Designing a nanobody against a BrnT family toxin

The target is a BrnT family toxin from Alphaproteobacteria: MDIEFDPAKDVANVAKHGLSLADAAEFDLSTAVVLVDDRFDYRETRYRAFGLVGGEARCLVFAVRGATIRAISYRRAHRKEIRRHGL

The starting nanobody, numbered sequentially along its chain: QVQLVESGGGLVQAGGSLRLSCAASGFTFGNYIYHWYRQAPGKEREWVAAIIDRGSNIHYADSVKGRFTISRDNAKNTVYLQMNSLKPEDTAVYYCNVIVFGRGINPAEYWGQGTQVTVSA

This is the structural model for those sequences.
Amino acid sequence: MDIEFDPAKDVANVAKHGLSLADAAEFDLSTAVVLVDDRFDYRETRYRAFGLVGGEARCLVFAVRGATIRAISYRRAHRKEIRRHGL
Amino acid sequence: QVQLVESGGGLVQAGGSLRLSCAASGFTFGNYIYHWYRQAPGKEREWVAAIIDRGSNIHYADSVKGRFTISRDNAKNTVYLQMNSLKPEDTAVYYCNVIVFGRGINPAEYWGQGTQVTVSA
Repeated sequence: MDIEFDPAKDVANVAKHGLSLADAAEFDLSTAVVLVDDRFDYRETRYRAFGLVGGEARCLVFAVRGATIRAISYRRAHRKEIRRHGL
Repeated sequence: QVQLVESGGGLVQAGGSLRLSCAASGFTFGNYIYHWYRQAPGKEREWVAAIIDRGSNIHYADSVKGRFTISRDNAKNTVYLQMNSLKPEDTAVYYCNVIVFGRGINPAEYWGQGTQVTVSA
């Protein structure tokens, strides 16, 4: 398991989106459309990635921590996002 | 193993320009995100700009928008930071950073050694 996340954020993510932050392990960032998230803090840059998991478009917000990621939110992509990013 | 070599730093008068280069070598398969960061004495390191390979997305910190331009030479795997209208507060060590996403979720992050930029009044 190479994914970090806040357990409280995971509970909220499951409640809101029906997906666990741990499930982000299925996401292939090498083929994703990756954007810098426009919210920036002093200690870490956040990214937003759009890609397919089992043919379904997903959106992962994450930060990089050494050789792992910290998953922040994970959801299905919206129709507008699918169209915008050619998914 | 990816290696990053920055160049182009130096001493410049306020209002002047510098162009920094970051040459990357030792490439592996992956999706690459390039960054410039800077760190002034006694301050925390701050993000300056990002360019995302193949995503066509370029982003800047508010403090440098309109003055700095990040660009990429795809064939050379070299990223540039054109810094115009330099101010004394731009004085810092500038670092090139790359994040490589290979297969799966696991990133690899690489840093250069840094290049000093000093802007005098």

Every structure and outcome here is a computed prediction, not a laboratory measurement.

1. Would N31L+F101M be likely to compromise the binder's hold on the target? Result: Yes, the predicted hold weakens, and the starting design remains the baseline. There, N31 in CDR1 hydrogen-bonds to the backbone of target L29 and A32, while F101 in CDR3 rests against target L29, F62 and V64. The variant has no reliable bound pose. Leucine's side chain cannot form hydrogen bonds and methionine lacks a flat ring, so either change could be responsible.

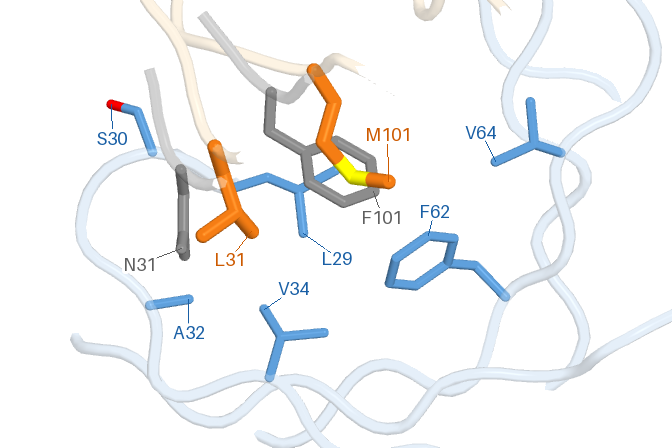
N31L+F101M near target L29, S30, A32, F62 and V64, with old side chains gray, new ones orange and target residues blue. Throughout, dashed lines are the polar contacts of just the one model drawn; the text counts only contacts that most of the models share.

2. How does binding shift, if at all, with I52R+G104P? Result: Predicted binding shifts sharply downward, and the baseline stands. Binder I52 in CDR2 lies against target V34 and L35, and the backbone of G104 in CDR3 hydrogen-bonds to target D28 and L29. The variant cannot be placed on the target with confidence. Arginine brings charge to a hydrophobic patch, while proline removes a backbone NH and restricts the loop. Both are plausible causes.

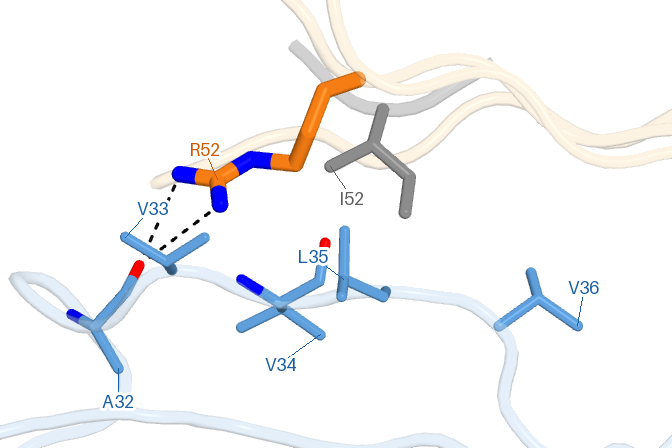
I52R beside target V34, L35 and V36.

3. After R103F, does binding go down? Result: Yes, it is predicted to fall, so the change is dropped. Old and new side chains at this CDR3 position only graze target D28 and S30. Elsewhere, binder N106 gains a hydrogen bond to the backbone of target D2, and binder P107 loses touch with target T68. These contacts explain little, though a positive charge may suit the neighbourhood of acidic D28 better than a ring does.

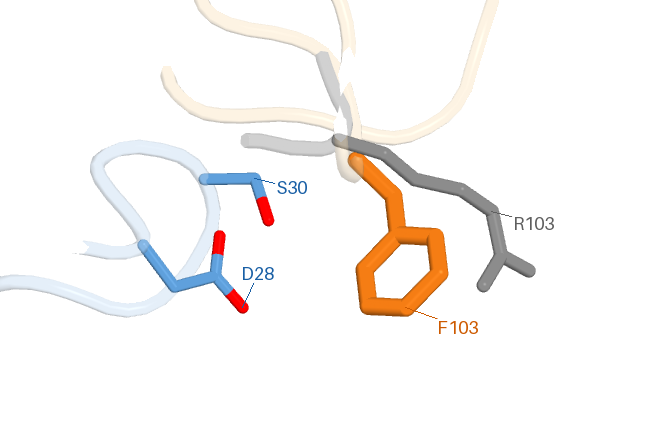
R103F beside target D28 and S30.

4. How would you characterise the effect of P107V? Result: Favourable: predicted binding improves, and this variant becomes the baseline. Valine touches the same target residues as proline, namely V64, A67, T68 and I69, but the rest of CDR3 adjusts. Binder G102 gains a backbone hydrogen bond with target S30, I105 reaches target A25, and F101 trades target V64 for V34. Removing proline's ring probably lets the loop settle better while keeping a small hydrophobic group in place.

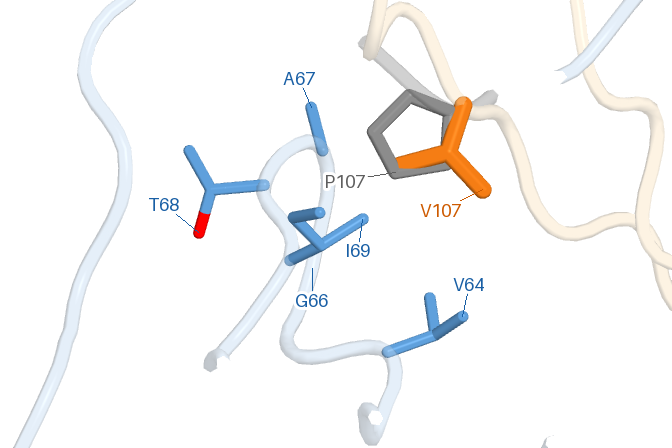
P107V among target V64, A67, T68 and I69.

5. What is the likely effect of I58T? Result: Likely no real change in binding, and the baseline keeps I58. Neither residue at this CDR2 position makes lasting contact with the target, which may be why polarity matters little here. Binder F101 picks up target Y47, while binder N57 slips off target L35.

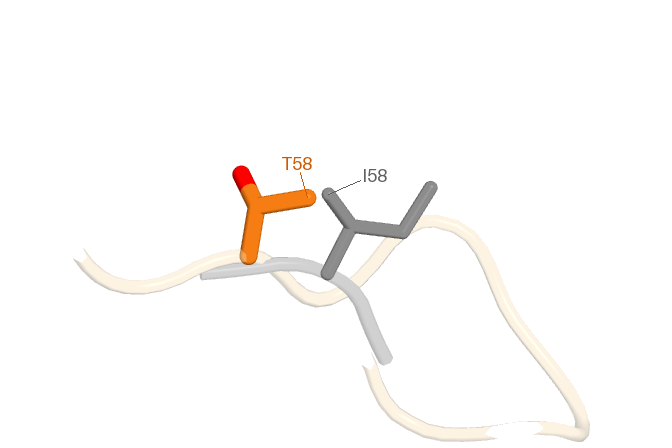
I58T, with no target residue close enough to draw.

6. Does G104S strengthen the binder's hold? Result: No, predicted binding stays roughly where it was, and glycine is retained. Serine preserves the backbone hydrogen bonds to target D28 and L29 and adds a side-chain bond to the backbone of target A25. A small side chain seems to fit, but the extra bond brings no clear benefit, perhaps because it replaces one with water.

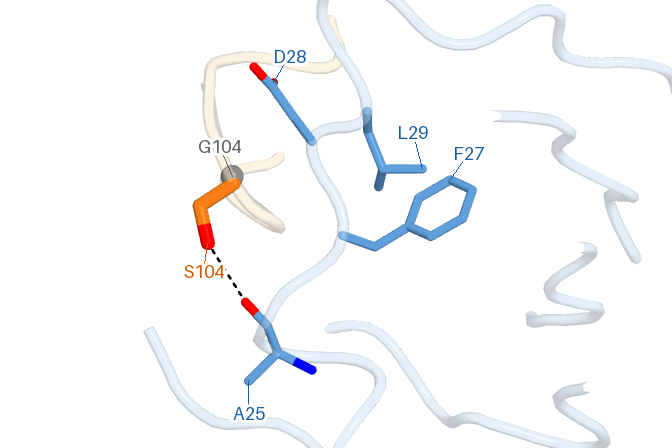
G104S beside target A25, D28 and L29.

7. Is G102A+I105S likely to loosen the binder's grip? Result: Yes, the predicted loss is large, and neither change is kept. Binder G102 has a backbone hydrogen bond with target S30, which alanine merely brushes. Binder I105 nestles among target M1, I3, A25 and I69, whereas serine reaches only M1. Between them, G104 loses its bonds to target D28 and L29. Withdrawing a hydrophobic anchor could unseat this whole stretch, although alanine may share the blame.

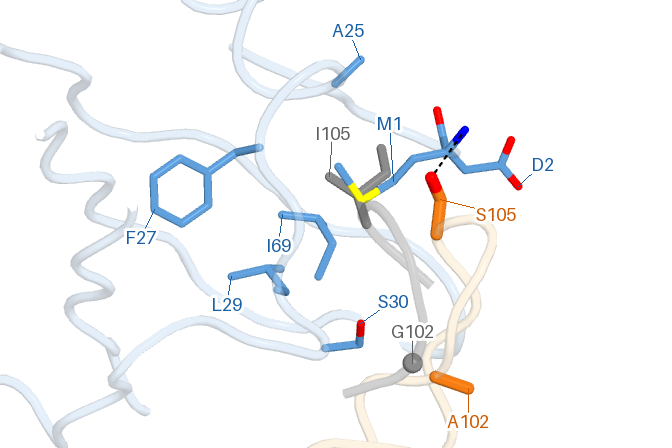
G102A+I105S near target M1, A25, S30 and I69.

8. Which way, if any, does F101H move binding? Result: Steeply downward in the prediction, leaving the baseline as it is. Phenylalanine touches target L29, V34 and F62. Histidine keeps only L29, although it adds a hydrogen bond to that residue's backbone. Binder N31 also loses its contacts with target L29, S30 and A32. A smaller, polar ring appears to fill this hydrophobic site poorly, and the disturbance seems to spread to CDR1.

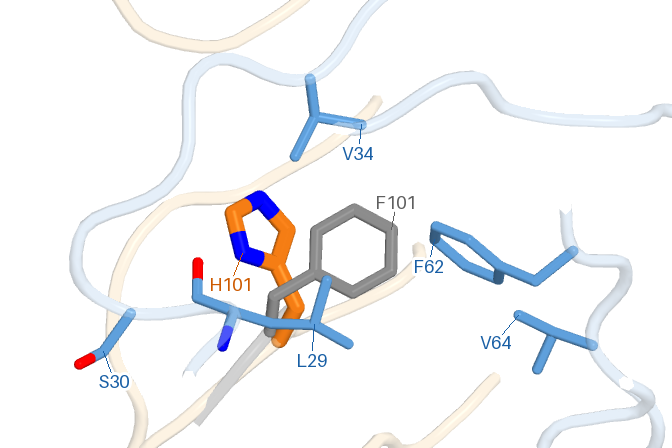
F101H among target L29, V34 and F62.

9. Does binding fall after N57V+G102K? Result: No, it is predicted to rise instead, and both changes enter the baseline. In CDR2, valine touches target L35 as asparagine did, and it is a more natural partner for leucine. Lysine keeps the backbone hydrogen bond from binder position 102 to target S30, so glycine is not required there. The binder's framework residue W47 now meets target V36, and F101 meets target Y47. Neither change can be credited separately.

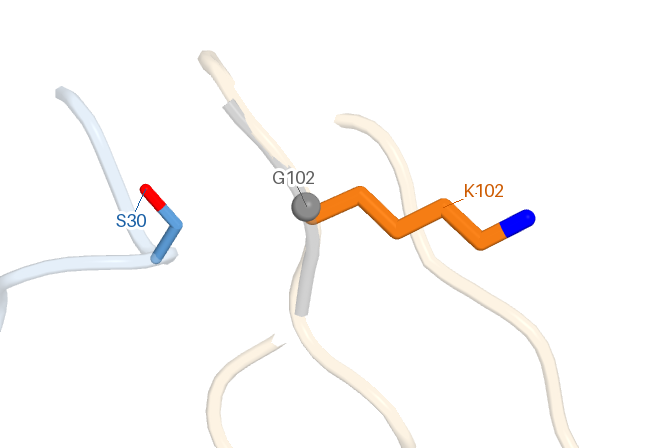
G102K beside target S30.

10. How should we describe the effect of N31T? Result: Unfavourable: predicted binding suffers, so asparagine stays. Binder N31 hydrogen-bonds to the backbone of both L29 and A32 on the target and leans on S30. Threonine bonds only to the backbone of S30. Its shorter side chain probably cannot bridge the two sites that the amide spans.

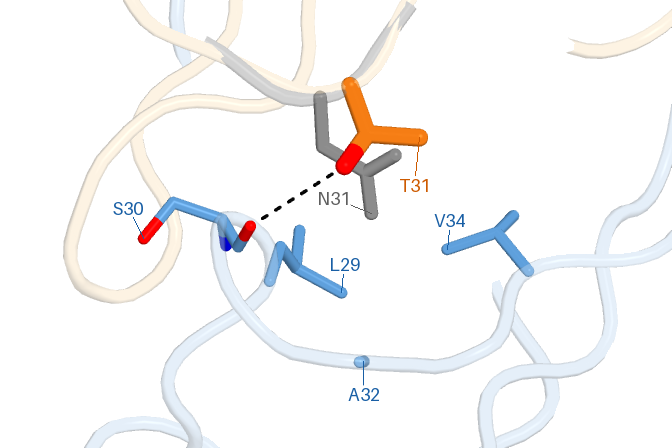
N31T near target L29, S30 and A32.

11. What should we expect from N31D? Result: Likely a large loss in binding, and the baseline is unchanged. Aspartate has nearly the shape of asparagine, yet it makes no steady contact with the target. Binder I33 slides from target V34 to V36, while W47 and V57 lose their respective target partners, V36 and L35. The probable reason is that asparagine can donate hydrogen bonds to backbone carbonyls, whereas charged aspartate can only accept them.

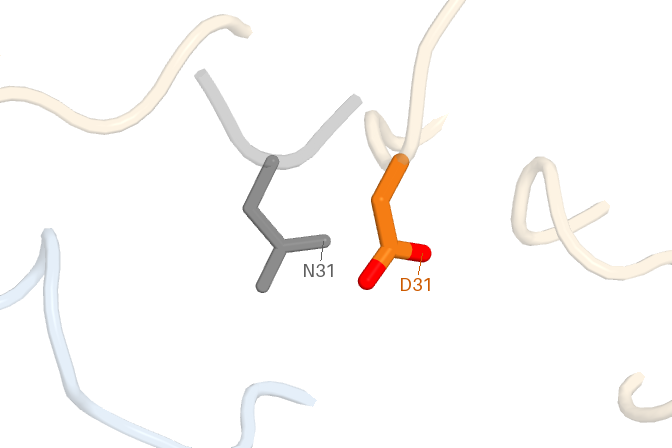
N31D with the old binder laid onto the new pose, and no target residue close enough to draw.

12. Does I52R+V107G tighten the hold on the target? Result: No, predicted binding is much weaker, and both changes are discarded. In the baseline, binder I52 touches target L35, while V107 sits against target V64 and T68 and shares a backbone hydrogen bond with A67. No dependable pose emerges for the variant. Glycine removes a hydrophobic side chain and loosens CDR3. I52R has now accompanied two large losses, which makes it suspect, but in neither was it the only change.

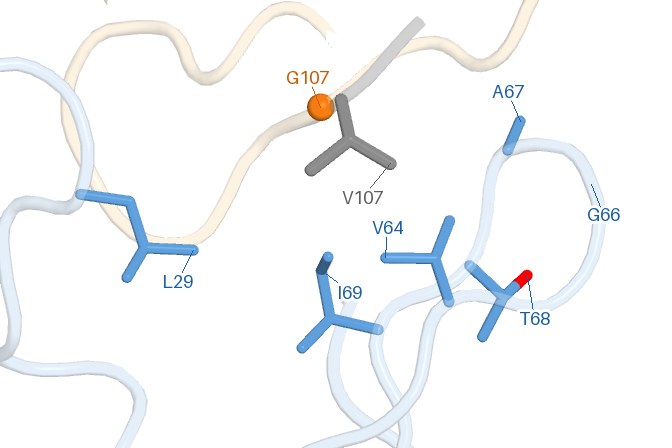
V107G near target V64, A67 and T68.

13. Would G55T be likely to undermine binding? Result: Unlikely; the predicted hold tightens, and T55 joins the baseline. Neither glycine nor threonine at this CDR2 position steadily touches the target. However, neighbouring R54 gains hydrogen bonds to the backbone of target S30 and A32, and binder H59 gains one to the backbone of target V36, while F101 leaves target Y47. The benefit looks indirect: threonine may favour a loop shape that presents these residues better.

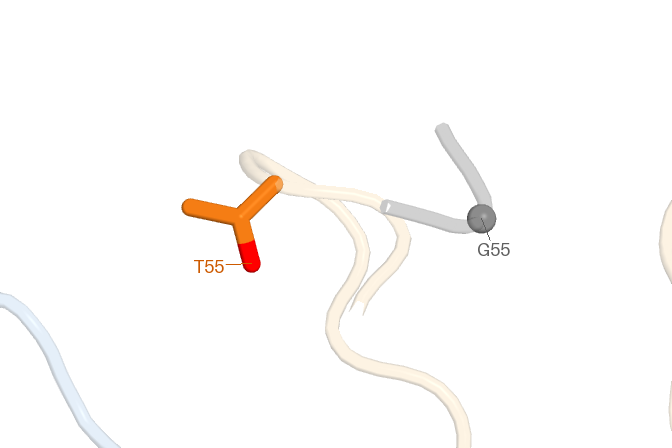
G55T with the old binder laid onto the new pose, and no target residue near enough to show.

14. What shift in binding, if any, comes with N31S+I33L? Result: A large downward shift is predicted, so the baseline holds. Serine gives up the hydrogen bonds from binder N31 to target L29 and A32 and only skims S30. Also in CDR1, leucine keeps the contact I33 has with target Y47 but loses V34. Binder W47 and H59 both part from target D38. The earlier variants at position 31 suggest that losing the amide contributes, but leucine's share is unknown.

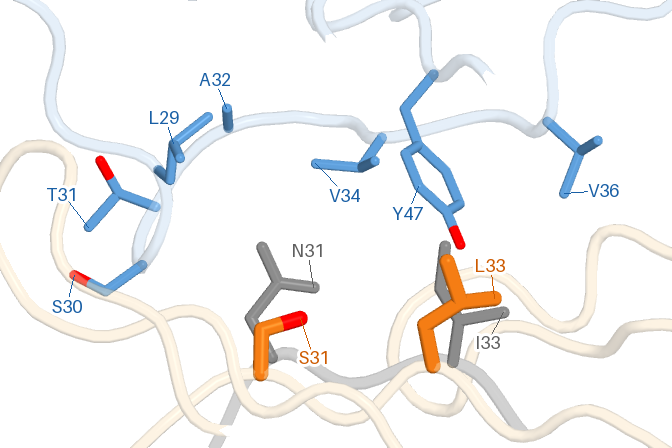
N31S+I33L near target L29, S30, A32, V34 and Y47.

15. With V57P, does binding decline? Result: Yes, it is predicted to decline greatly, and valine stays. Proline still touches target L35, but binder R54 loses its hydrogen bond to target A32, and H59 loses its bonds to target V36 and D38. Proline's constrained backbone probably distorts CDR2, so preserving the local contact is not enough.

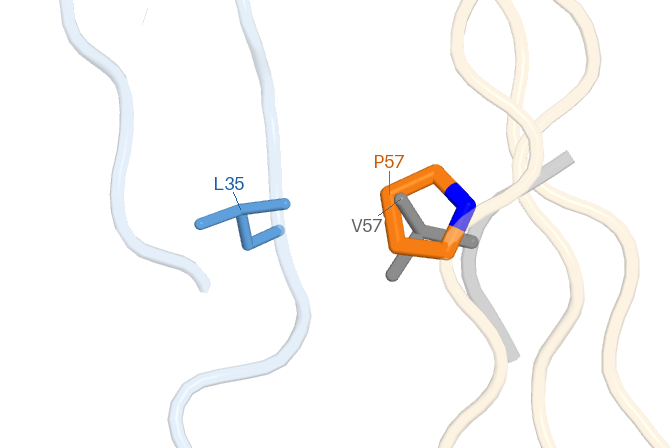
V57P beside target L35.

16. How would you judge G104I+I105F? Result: Strongly unfavourable in the prediction, and neither change is adopted. Isoleucine at binder position 104 loses the backbone hydrogen bonds to target D28 and L29. Phenylalanine at 105 retains target I3, A25 and I69 and adds A24, but loses a backbone bond to T68. Farther away, the salt bridge between binder E44 and target R43 disappears. Since serine is tolerated at 104, excess bulk is a reasonable explanation, though it could come from either change.

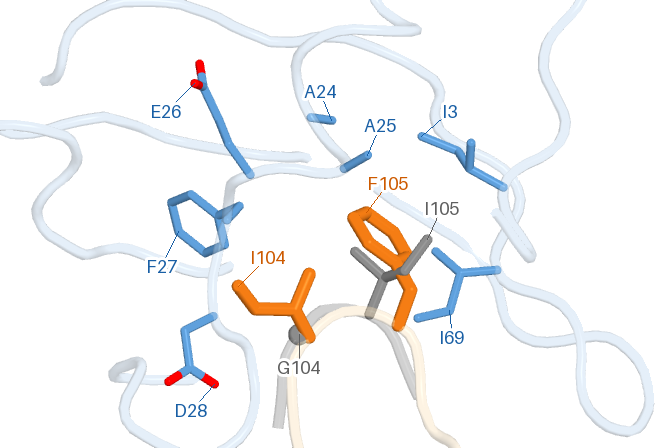
G104I+I105F near target I3, A24, A25, D28 and I69.

The best design overall is variant 13, which carries G55T+N57V+G102K+P107V and is predicted to bind far better than the starting nanobody: QVQLVESGGGLVQAGGSLRLSCAASGFTFGNYIYHWYRQAPGKEREWVAAIIDRTSVIHYADSVKGRFTISRDNAKNTVYLQMNSLKPEDTAVYYCNVIVFKRGINVAEYWGQGTQVTVSA

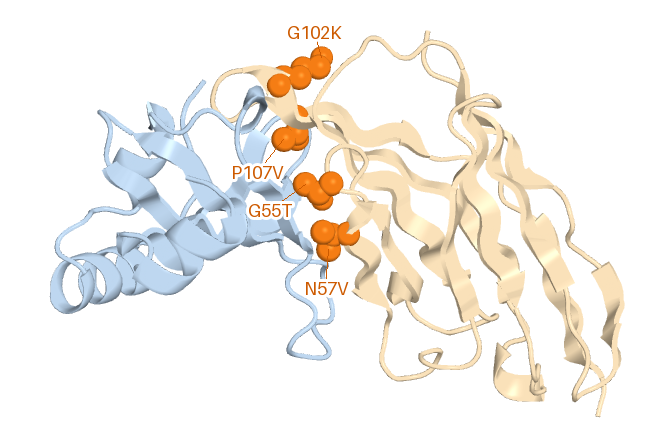
The final complex, with the target pale blue, the binder pale orange and side chains that differ from the start as orange spheres.

What, then, does this target want? The predictions favour a CDR3 with hydrophobic anchors: F101 against target L29, V34 and F62, I105 against I3, A25 and I69, and V107 against A67 and T68. Between these anchors, the binder's backbone does much of the work, with position 102 bonding to target S30 and a small residue at 104 bonding to D28 and L29.

In CDR1, they favour asparagine at 31, whose amide bridges the backbone of target L29 and A32. In CDR2, they favour threonine at 55, apparently to position R54 along the backbone of target S30 to A32 and H59 at V36 and D38, with V57 resting on L35. Binder I33, H35 and I99 surround target Y47, while framework Y37, E44 and W47 meet target T45, R43 and V36 respectively, though none of these binder residues is varied alone.

The predictions argue against threonine or aspartate at binder position 31, histidine at 101, phenylalanine at 103, and proline at 57 or 107. Paired changes also cast doubt on arginine at 52, proline or bulk at 104, and a small polar residue at 105. Throughout, an added hydrogen bond counts for little in predicted binding unless the loops keep their existing hydrophobic and backbone contacts.